Swapping side chains in a minibinder for a lasso peptide biosynthesis B2 protein

The surface that the binder covers is a largely nonpolar stretch of strands, with helices along one side and polar residues around its rim. It belongs to the lasso peptide biosynthesis B2 protein of Pseudorhodoplanes sp., and the sequence shown may be one domain of that protein. The binder has 83 residues. All structures and outcomes here come from computation, and none has been measured in an experiment.

Target sequence: MTPRTMRRIYLREAVIMLILARLAVRLLPPARIFGWCNRPLARVRRFAADDTAWIAWGIERASRLPGMTTSCLPRALAAHAMLRRRAIPSRLCLGVARAQENVTAHAWVESGQRMVIGGEDAKDFTLLSAFGSGLT

Starting binder: NREIERLLDEVLREYDEFRDLFEERADPGNEEDRRVMREFFGNLEDNLERLRREAEDDEDLVFVLDAFRQKLREFKRLLLEPQ

Co-folded model of the target and the binder:
Amino acid sequence: MTPRTMRRIYLREAVIMLILARLAVRLLPPARIFGWCNRPLARVRRFAADDTAWIAWGIERASRLPGMTTSCLPRALAAHAMLRRRAIPSRLCLGVARAQENVTAHAWVESGQRMVIGGEDAKDFTLLSAFGSGLT
Amino acid sequence: NREIERLLDEVLREYDEFRDLFEERADPGNEEDRRVMREFFGNLEDNLERLRREAEDDEDLVFVLDAFRQKLREFKRLLLEPQ
């Protein structure tokens, strides 16, 4: 499959998943979202590095489209959804950081030891909660 | 914002202290240990609720705090459920 075709597929899916994630965060109780994230995978893929890179690229690219600016939570949820659709285990992580007089929330996604999305900031945050198939 | 930071610090400190003391030492079959744990979770949940109210305008922070509250409730249920 050509790189141009791969970009089209992953970008289209990322746009759809971001829209759905934004709606889910606005319209669903948080417990429903957590429950869905924790559902077991029917099967698990062992080698997924290329897919995780394409998913990360697709979400980042889609987030830069007009009207698609999206905070960290819907982005992480969309990435988690794309990984689940491919039977790739992942953790949706939620955390906080404090600086002088400020508290910041962040969401990111890990798969294996790889930071799929949101990882450039994750080391600065205290992990409070994690959700996902394949949690130990 | 300073109140949010203060409450978060208190919640995180209380949670860390609980994990250090009670997960390794508390006996769920001991009534005194269960009573102490219930009081601890009560205080922790109260501070978390105050924090959530102070942070209500920050959608991302509210979601993160609600997720943490759910985790704490499940943890409390598992530790204090009668045998």
């Amino acid at each position: 499959m050509t790189p141009r075709t791969m970009r089209r597929i992953y970008l289209r899916e990322a746009v759809i998943m971001l829209i759905l994630a934004r709606l889910a965060v606005r319209l669903l109780p948080p417990a429903r979202i957590f429950g869905w994230c924790n559902r077991p995978l029917a099967r698990v893929r062992r080698f997924a590095a290329d897919d995780t890179a394409w998913i990360a690229w697709g979400i980042e690219r889609a987030s830069r489209l007009p009207g698609m600016t999206t905070s960290c939570l819907p982005r992480a949820l969309a990435a988690h959804a794309m990984l689940r659709r491919r039977a790739i285990p992942s953790r949706l992580c939620l955390g906080v950081a404090r600086a002088q007089e400020n508290v910041t929330a962040h969401a990111w996604v890990e798969s294996g030891q790889r930071m799929v999305i949101g990882g450039e900031d994750a080391k600065d945050f205290t992990l409070l909660s994690a959700f996902g198939s394949g949690l130990t | 914002n300073r109140e949010i930071e203060r409450l978060l610090d208190e919640v995180l400190r209380e949670y860390d202290e609980f994990r250090d003391l009670f997960e390794e030492r508390a006996d769920p079959g001991n009534e005194e240990d269960r009573r102490v744990m219930r009081e601890f979770f009560g205080n922790l949940e109260d501070n978390l609720e105050r924090l959530r109210r102070e942070a209500e305008d920050d959608e991302d922070l509210v979601f993160v705090l609600d997720a943490f509250r759910q985790k704490l409730r499940e943890f409390k249920r598992l530790l204090l459920e009668p045998q």

In the starting model, the binder's first helix lies against target Val96, Arg98 and Val103. Its third helix runs across the strands at Leu94, Gly95, Ala105 and Leu128 and reaches the helical residues Pro30, Ile33, Phe34 and Leu73. Each mutant carries one swap in the binder and is compared with the baseline, the best design up to that point.

1. Would the aspartate 9 to arginine mutant be preferred over the baseline for engaging the target? Result: No; neither is predicted to bind better. Asp9, in the binder's first helix, forms a salt bridge with target Arg98. Arginine reverses the charge and finds no lasting partner on the target. Since losing the salt bridge costs nothing apparent, it probably contributes little, as is common for ion pairs exposed to water. Asp9 stays.

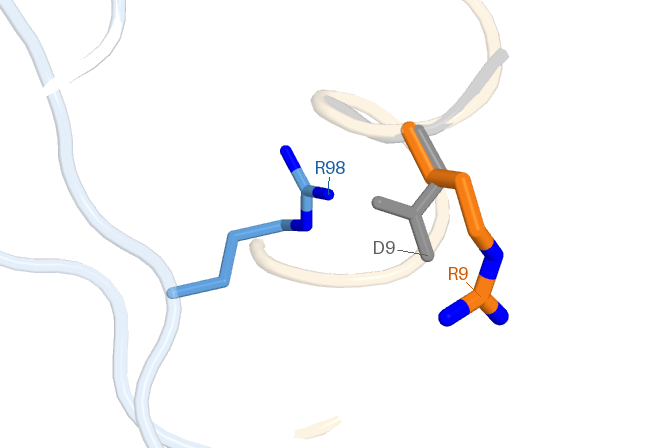
Aspartate 9 to arginine near target Arg98, with the old side chain in gray, the new one in orange and target residues in blue. The close-ups each come from a single predicted structure, whose polar contacts are dashed; some don't hold up in repeat predictions, and the text doesn't count them.

2. Is swapping valine 64 to leucine likely to make the binder stickier toward the target? Result: No, it is predicted to be far less sticky. Val64, in the third helix, rests against target Leu94, Gly95 and Ala105. With leucine, the model cannot place the binder reliably, so there are no new contacts to interpret. Leucine is also nonpolar but reaches farther, which suggests that the space over these strands has little room to spare. The swap is dropped.

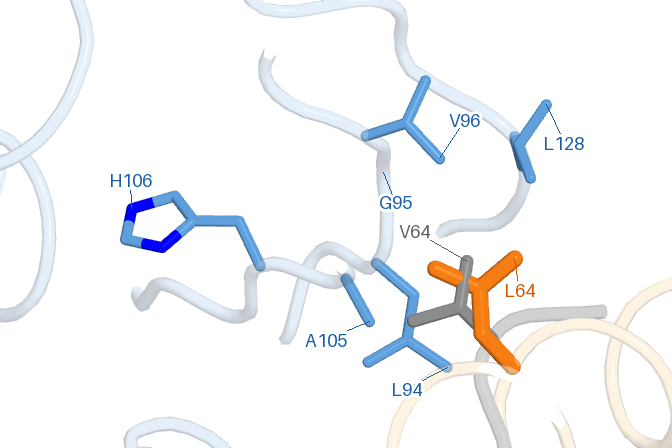
Valine 64 to leucine, shown with target Leu94, Gly95, Val96, Ala105, His106 and Leu128.

3. Does the glutamate 5 to glutamine mutant lose affinity for the target? Result: No, predicted affinity is essentially preserved. Glu5, in the first helix, leans on target Val103, and glutamine does the same. The two side chains have nearly the same shape and differ mainly in charge, so the negative charge seems neither to help nor to hinder here. The baseline is unchanged.

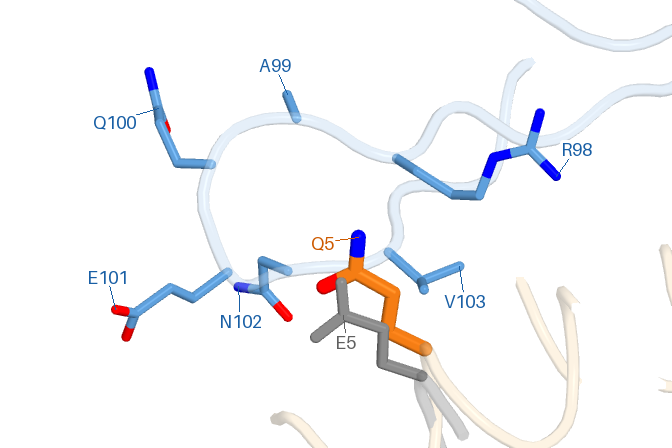
Glutamate 5 to glutamine beside the target segment from Arg98 to Val103.

4. Is swapping valine 64 to lysine expected to improve, impair or maintain binding? Result: It is predicted to impair binding, by a large margin. Valine's fit against target Leu94, Gly95 and Ala105 gives way to a complex whose arrangement is uncertain. Burying a charge on this nonpolar surface would be costly, but uncharged leucine also fares badly, so excess length is the simplest explanation for both. Val64 is kept.

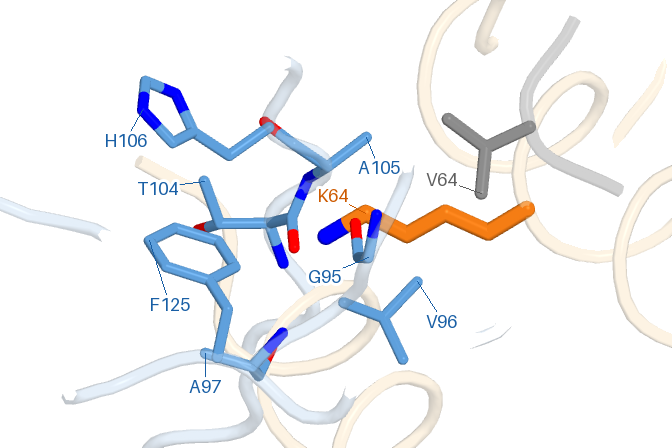
Valine 64 to lysine, with the mutant laid onto the earlier design's pose near target Gly95, Val96, Ala97, Thr104, Ala105, His106 and Phe125.

5. Would the arginine 2 to glycine mutant be favored over the baseline? Result: No; the two are expected to bind about equally. Arg2, at the start of the first helix, only grazes Glu101 in a target loop, and glycine stays in similarly faint contact. Opposite charges lie near each other in the baseline, yet removing the whole side chain makes little difference, so they do not appear to form a useful pair. Arg2 remains.

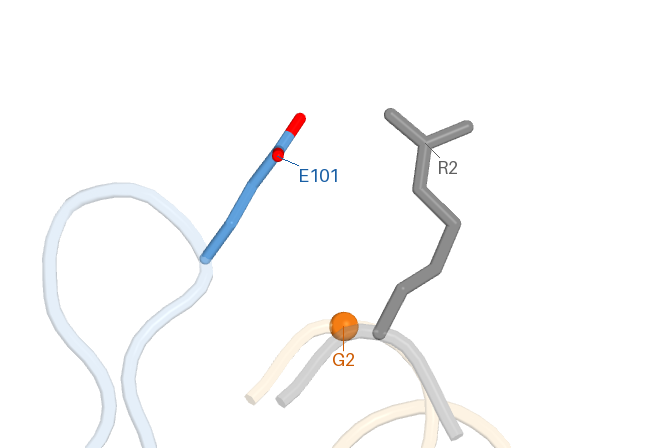
Arginine 2 to glycine next to target Glu101.

6. Is swapping aspartate 9 to glutamate likely to make the binder stickier? Result: No, predicted stickiness is about the same. Glutamate keeps the salt bridge to target Arg98, and its longer side chain also lies against that arginine. The added contact brings no evident benefit, which fits the earlier indifference to reversing the charge at this position. The swap is not carried forward.

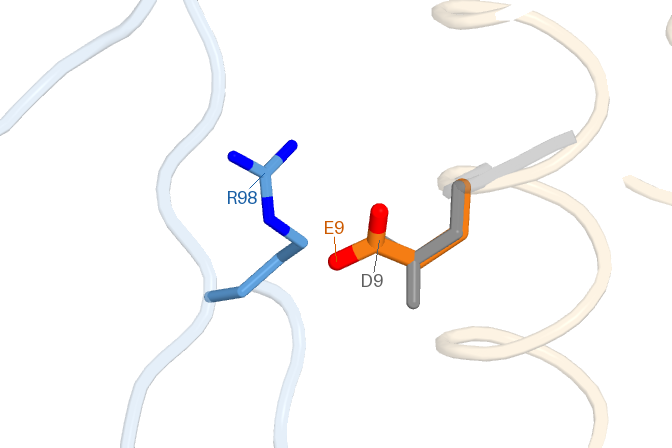
Aspartate 9 to glutamate alongside target Arg98.

7. Does the phenylalanine 68 to histidine mutant lose affinity? Result: Yes, the predicted loss is large. Phe68, in the third helix, sits against target Leu128. Histidine keeps that contact and adds hydrogen bonds to the Leu128 backbone and to Ser129, while binder Lys71 moves its hydrogen bond from the backbone of Leu128 to that of Ala130. The new bonds probably do little more than replace bonds to water, and would not make up for losing a larger, nonpolar ring beside the leucine. Phe68 stays.

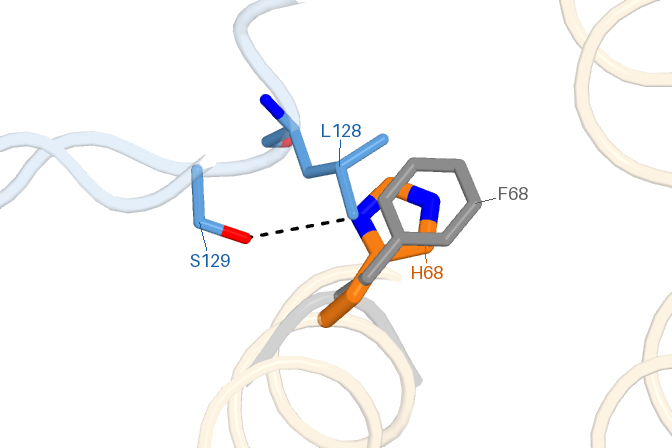
Phenylalanine 68 to histidine with target Leu128 and Ser129.

8. Is swapping phenylalanine 63 to tryptophan expected to improve, impair or maintain binding? Result: It is predicted to maintain binding. Phe63, in the third helix, occupies a hydrophobic pocket lined by target Pro30, Ile33, Phe34, Leu73 and Leu94. Tryptophan touches all of these and also reaches Val25. The pocket seems able to take a larger aromatic ring, though it offers no clear reward for one. The baseline keeps Phe63.

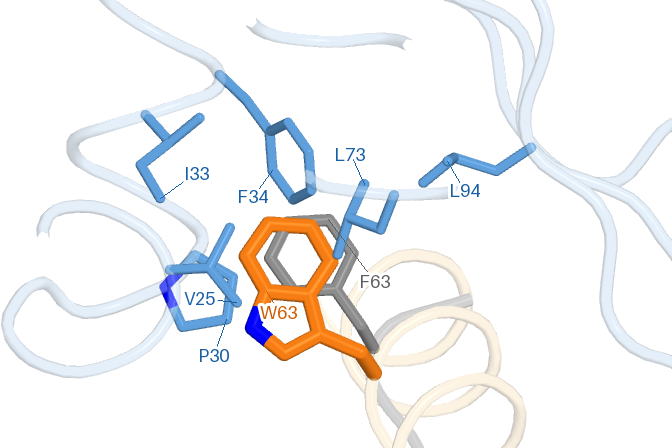
Phenylalanine 63 to tryptophan among target Val25, Pro30, Ile33, Phe34, Leu73 and Leu94.

9. Would the leucine 61 to histidine mutant be preferred for engaging the target? Result: No, the baseline is predicted to bind far better. Leu61, in the third helix, covers Val103 and Ala105 on a target strand. With histidine, no dependable binding arrangement emerges. A flat, polar ring is plausibly a poor match for these small aliphatic side chains, although the model cannot show whether shape or polarity is responsible. The swap is discarded.

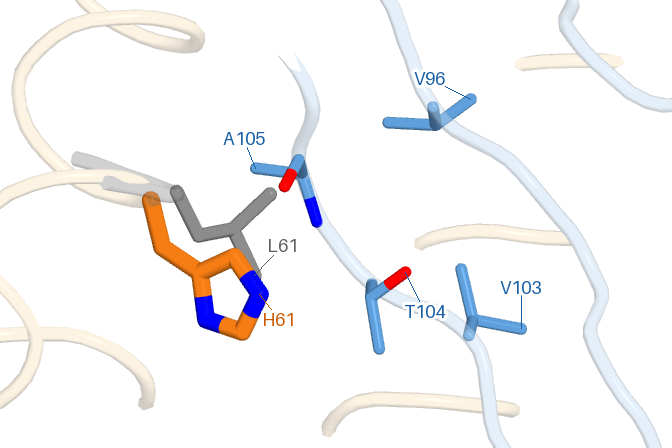
Leucine 61 to histidine near target Val96, Val103, Thr104 and Ala105.

10. Is swapping aspartate 66 to glutamate likely to make the binder stickier? Result: No, its predicted stickiness is about unchanged. Asp66, in the third helix, just brushes target Pro30, whereas the longer glutamate settles against it. A little more contact at the lip of the pocket, with the charge unaltered, is apparently too minor to matter. Asp66 is retained.

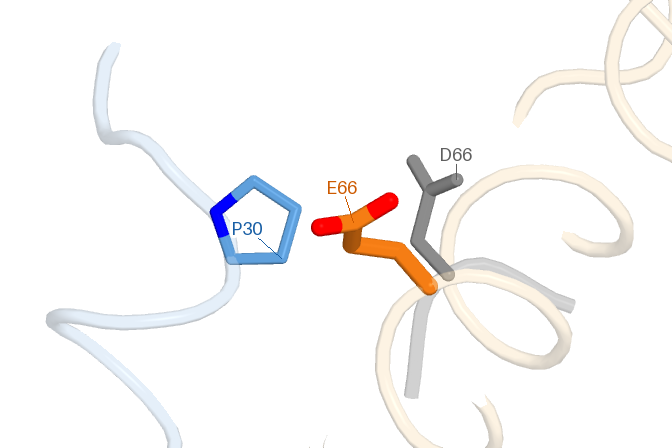
Aspartate 66 to glutamate beside target Pro30.

11. Does the leucine 61 to isoleucine mutant lose affinity? Result: Yes, it is predicted to lose affinity. Leucine touches both Val103 and Ala105 of the target, while isoleucine keeps only Val103. The neighboring binder residue Asp60 also loses its hydrogen bond to target Ser71. Leucine and isoleucine match in size and are both hydrophobic, so the result points to shape: branching closer to the backbone seems to spoil the fit. Leu61 stays.

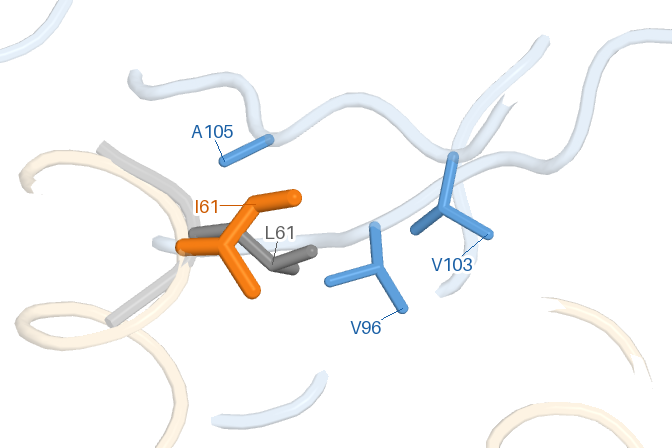
Leucine 61 to isoleucine with target Val96, Val103 and Ala105.

12. Is swapping glutamate 5 to valine expected to improve, impair or maintain binding? Result: It is predicted to improve binding. Where glutamate leans on target Val103, valine nestles against Arg98, Glu101 and Asn102, around the loop between two strands. Even polar residues have nonpolar carbon atoms, and a compact hydrophobic side chain can lie close against them. Since glutamine makes no difference, the predicted gain probably comes from valine's shape and nonpolar character more than from removing the charge. This mutant becomes the baseline.

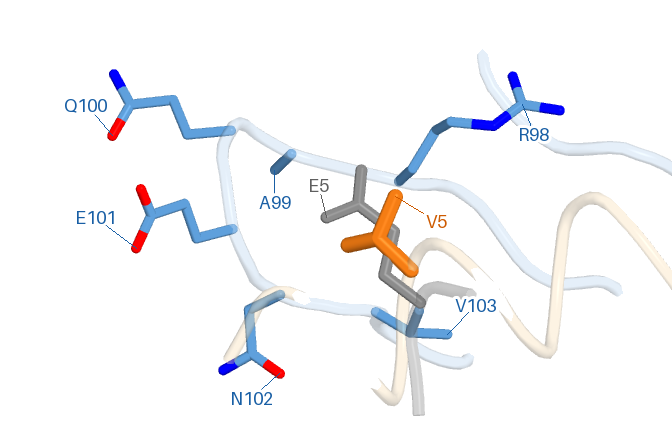
Glutamate 5 to valine beside target Arg98, Ala99, Gln100, Glu101, Asn102 and Val103.

13. Would the aspartate 60 to glutamine mutant be preferred over the baseline, which now carries Val5? Result: No; neither has a predicted advantage. Asp60, in the third helix, forms a hydrogen bond with Ser71 in a target loop. Glutamine keeps this bond, adds others to the backbone of Cys72 and Leu73, and lies against Leu73. The contacts look richer, and they do not explain the lack of a gain. Asp60 remains.

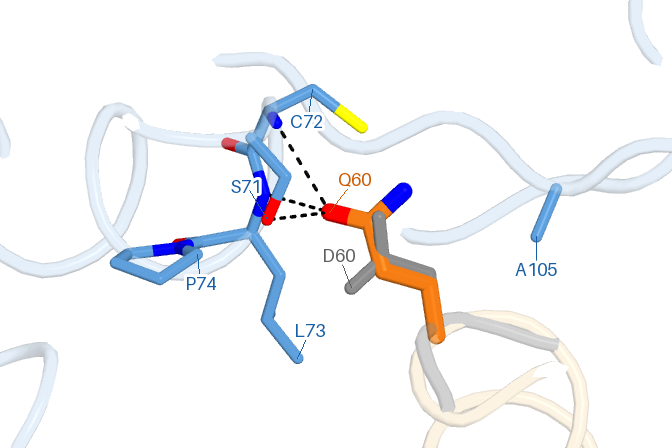
Aspartate 60 to glutamine with target Ser71, Cys72, Leu73, Pro74 and Ala105.

14. Is swapping aspartate 9 to serine likely to make the binder stickier? Result: No, the prediction hardly moves. In this baseline, Asp9 both lies against target Arg98 and forms a salt bridge with it, while serine offers a hydrogen bond instead. Nearby, binder Leu8 gains contact with Arg98 and binder Leu12 loses contact with target Thr126. Negative, positive and neutral side chains all fare alike at position 9, so the pairing with Arg98 appears dispensable. The baseline stands.

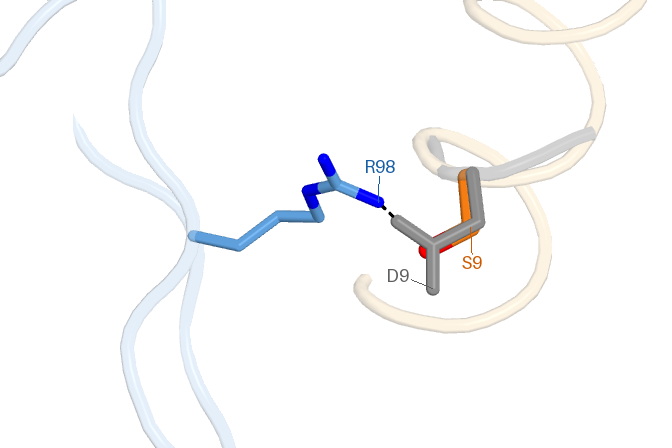
Aspartate 9 to serine next to target Arg98.

15. Does the leucine 61 to tyrosine mutant lose affinity? Result: Yes, a great deal of predicted affinity is lost. Tyrosine keeps leucine's contact with target Ala105 but trades Val103 for Val96. Its long, rigid ring probably cannot settle where leucine does. Together with histidine and isoleucine, this suggests a site that is particular about shape, with rings especially unwelcome. Leu61 is kept.

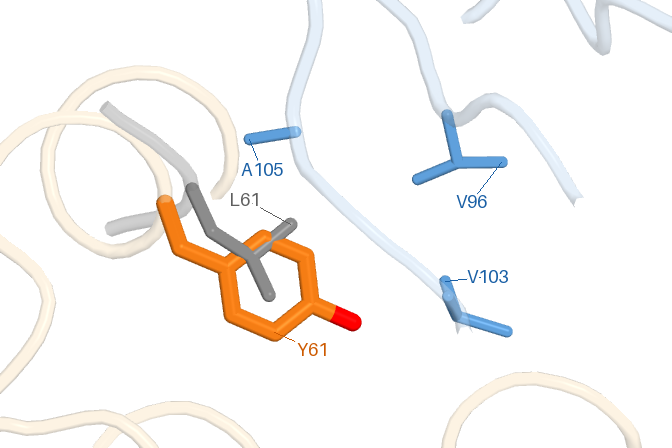
Leucine 61 to tyrosine near target Val96, Val103 and Ala105.

16. Is swapping alanine 67 to glycine expected to improve, impair or maintain binding? Result: It is predicted to improve binding. Ala67, in the third helix, presses against target Phe34, whereas glycine makes only glancing contact with Phe34, Leu94, Ser129 and Phe131. Other binder residues pick up contacts: Val64 with target Gly95, Asp66 with Pro30 and Lys71 with Ser129. Glycine usually makes a helix less stable, but removing the methyl group may let this helix sit closer to the target. The swap joins Val5 in the baseline.

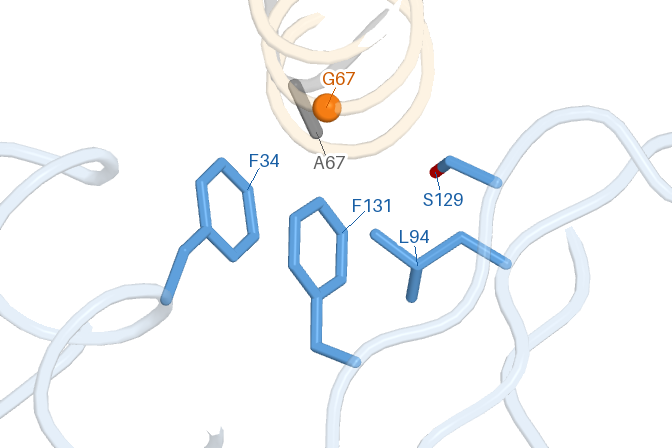
Alanine 67 to glycine with target Phe34, Leu94, Ser129 and Phe131.

17. Would the phenylalanine 63 to leucine mutant be preferred for engaging the target? Result: No, the baseline is predicted to bind better. Phenylalanine reaches target Pro30, Ile33, Phe34, Leu73 and Leu94, while leucine keeps only Leu73. Leucine is hydrophobic but seems too small to fill the pocket. Since tryptophan is tolerated, a large aromatic side chain appears to be what this site needs. Phe63 stays.

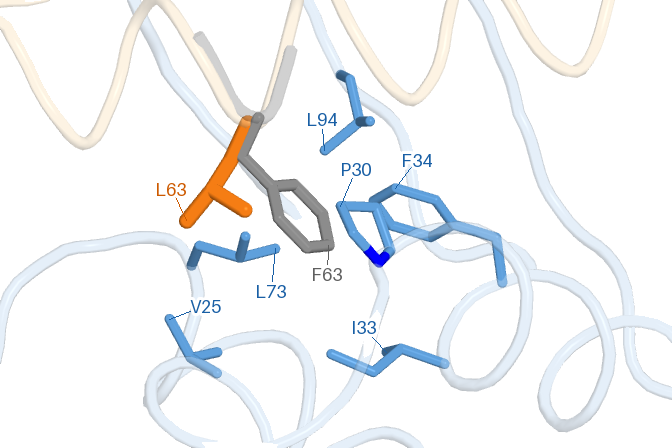
Phenylalanine 63 to leucine among target Val25, Pro30, Ile33, Phe34, Leu73 and Leu94.

The best design overall carries two swaps, glutamate 5 to valine and alanine 67 to glycine. It is predicted to bind better than the starting binder, and its interface is modelled with confidence. In that model, binder Val5 lies against target Glu101, Asn102 and Val103, and binder Gln70 touches target Phe34.

Final binder: NREIVRLLDEVLREYDEFRDLFEERADPGNEEDRRVMREFFGNLEDNLERLRREAEDDEDLVFVLDGFRQKLREFKRLLLEPQ

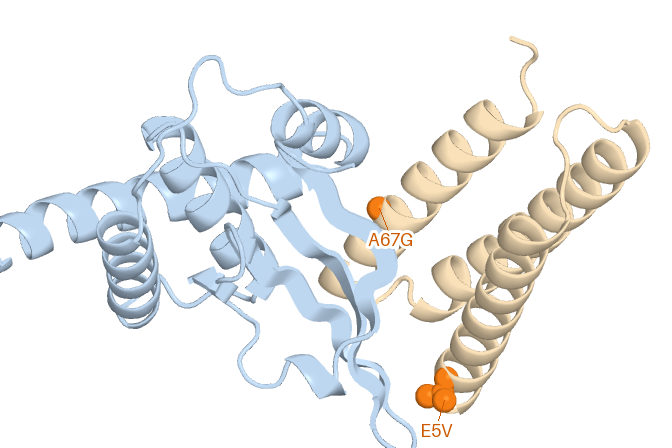
The whole final complex, with the target in pale blue, the binder in pale orange and the side chains that differ from the start as orange spheres.

For this target, the predictions favor a closely fitted nonpolar face on the binder's third helix. They call for leucine at position 61 over target Val103 and Ala105, a large aromatic at 63 in the pocket beside Phe34, compact valine at 64 over Leu94, Gly95 and Ala105, and phenylalanine at 68 against Leu128. Glycine is favored over alanine at 67, probably because it allows a closer approach. On the first helix, valine suits position 5 beside the target loop, while Ile4 and Leu8 make nonpolar contacts that are untested here.

The polar binder positions 2, 9, 60 and 66 tolerate the swaps tried, and adding contacts there brings no predicted gain. The predictions argue against longer side chains at 64, rings or isoleucine at 61, shrinking 63 to leucine, and trading the nonpolar ring at 68 for histidine, even when it offers new hydrogen bonds.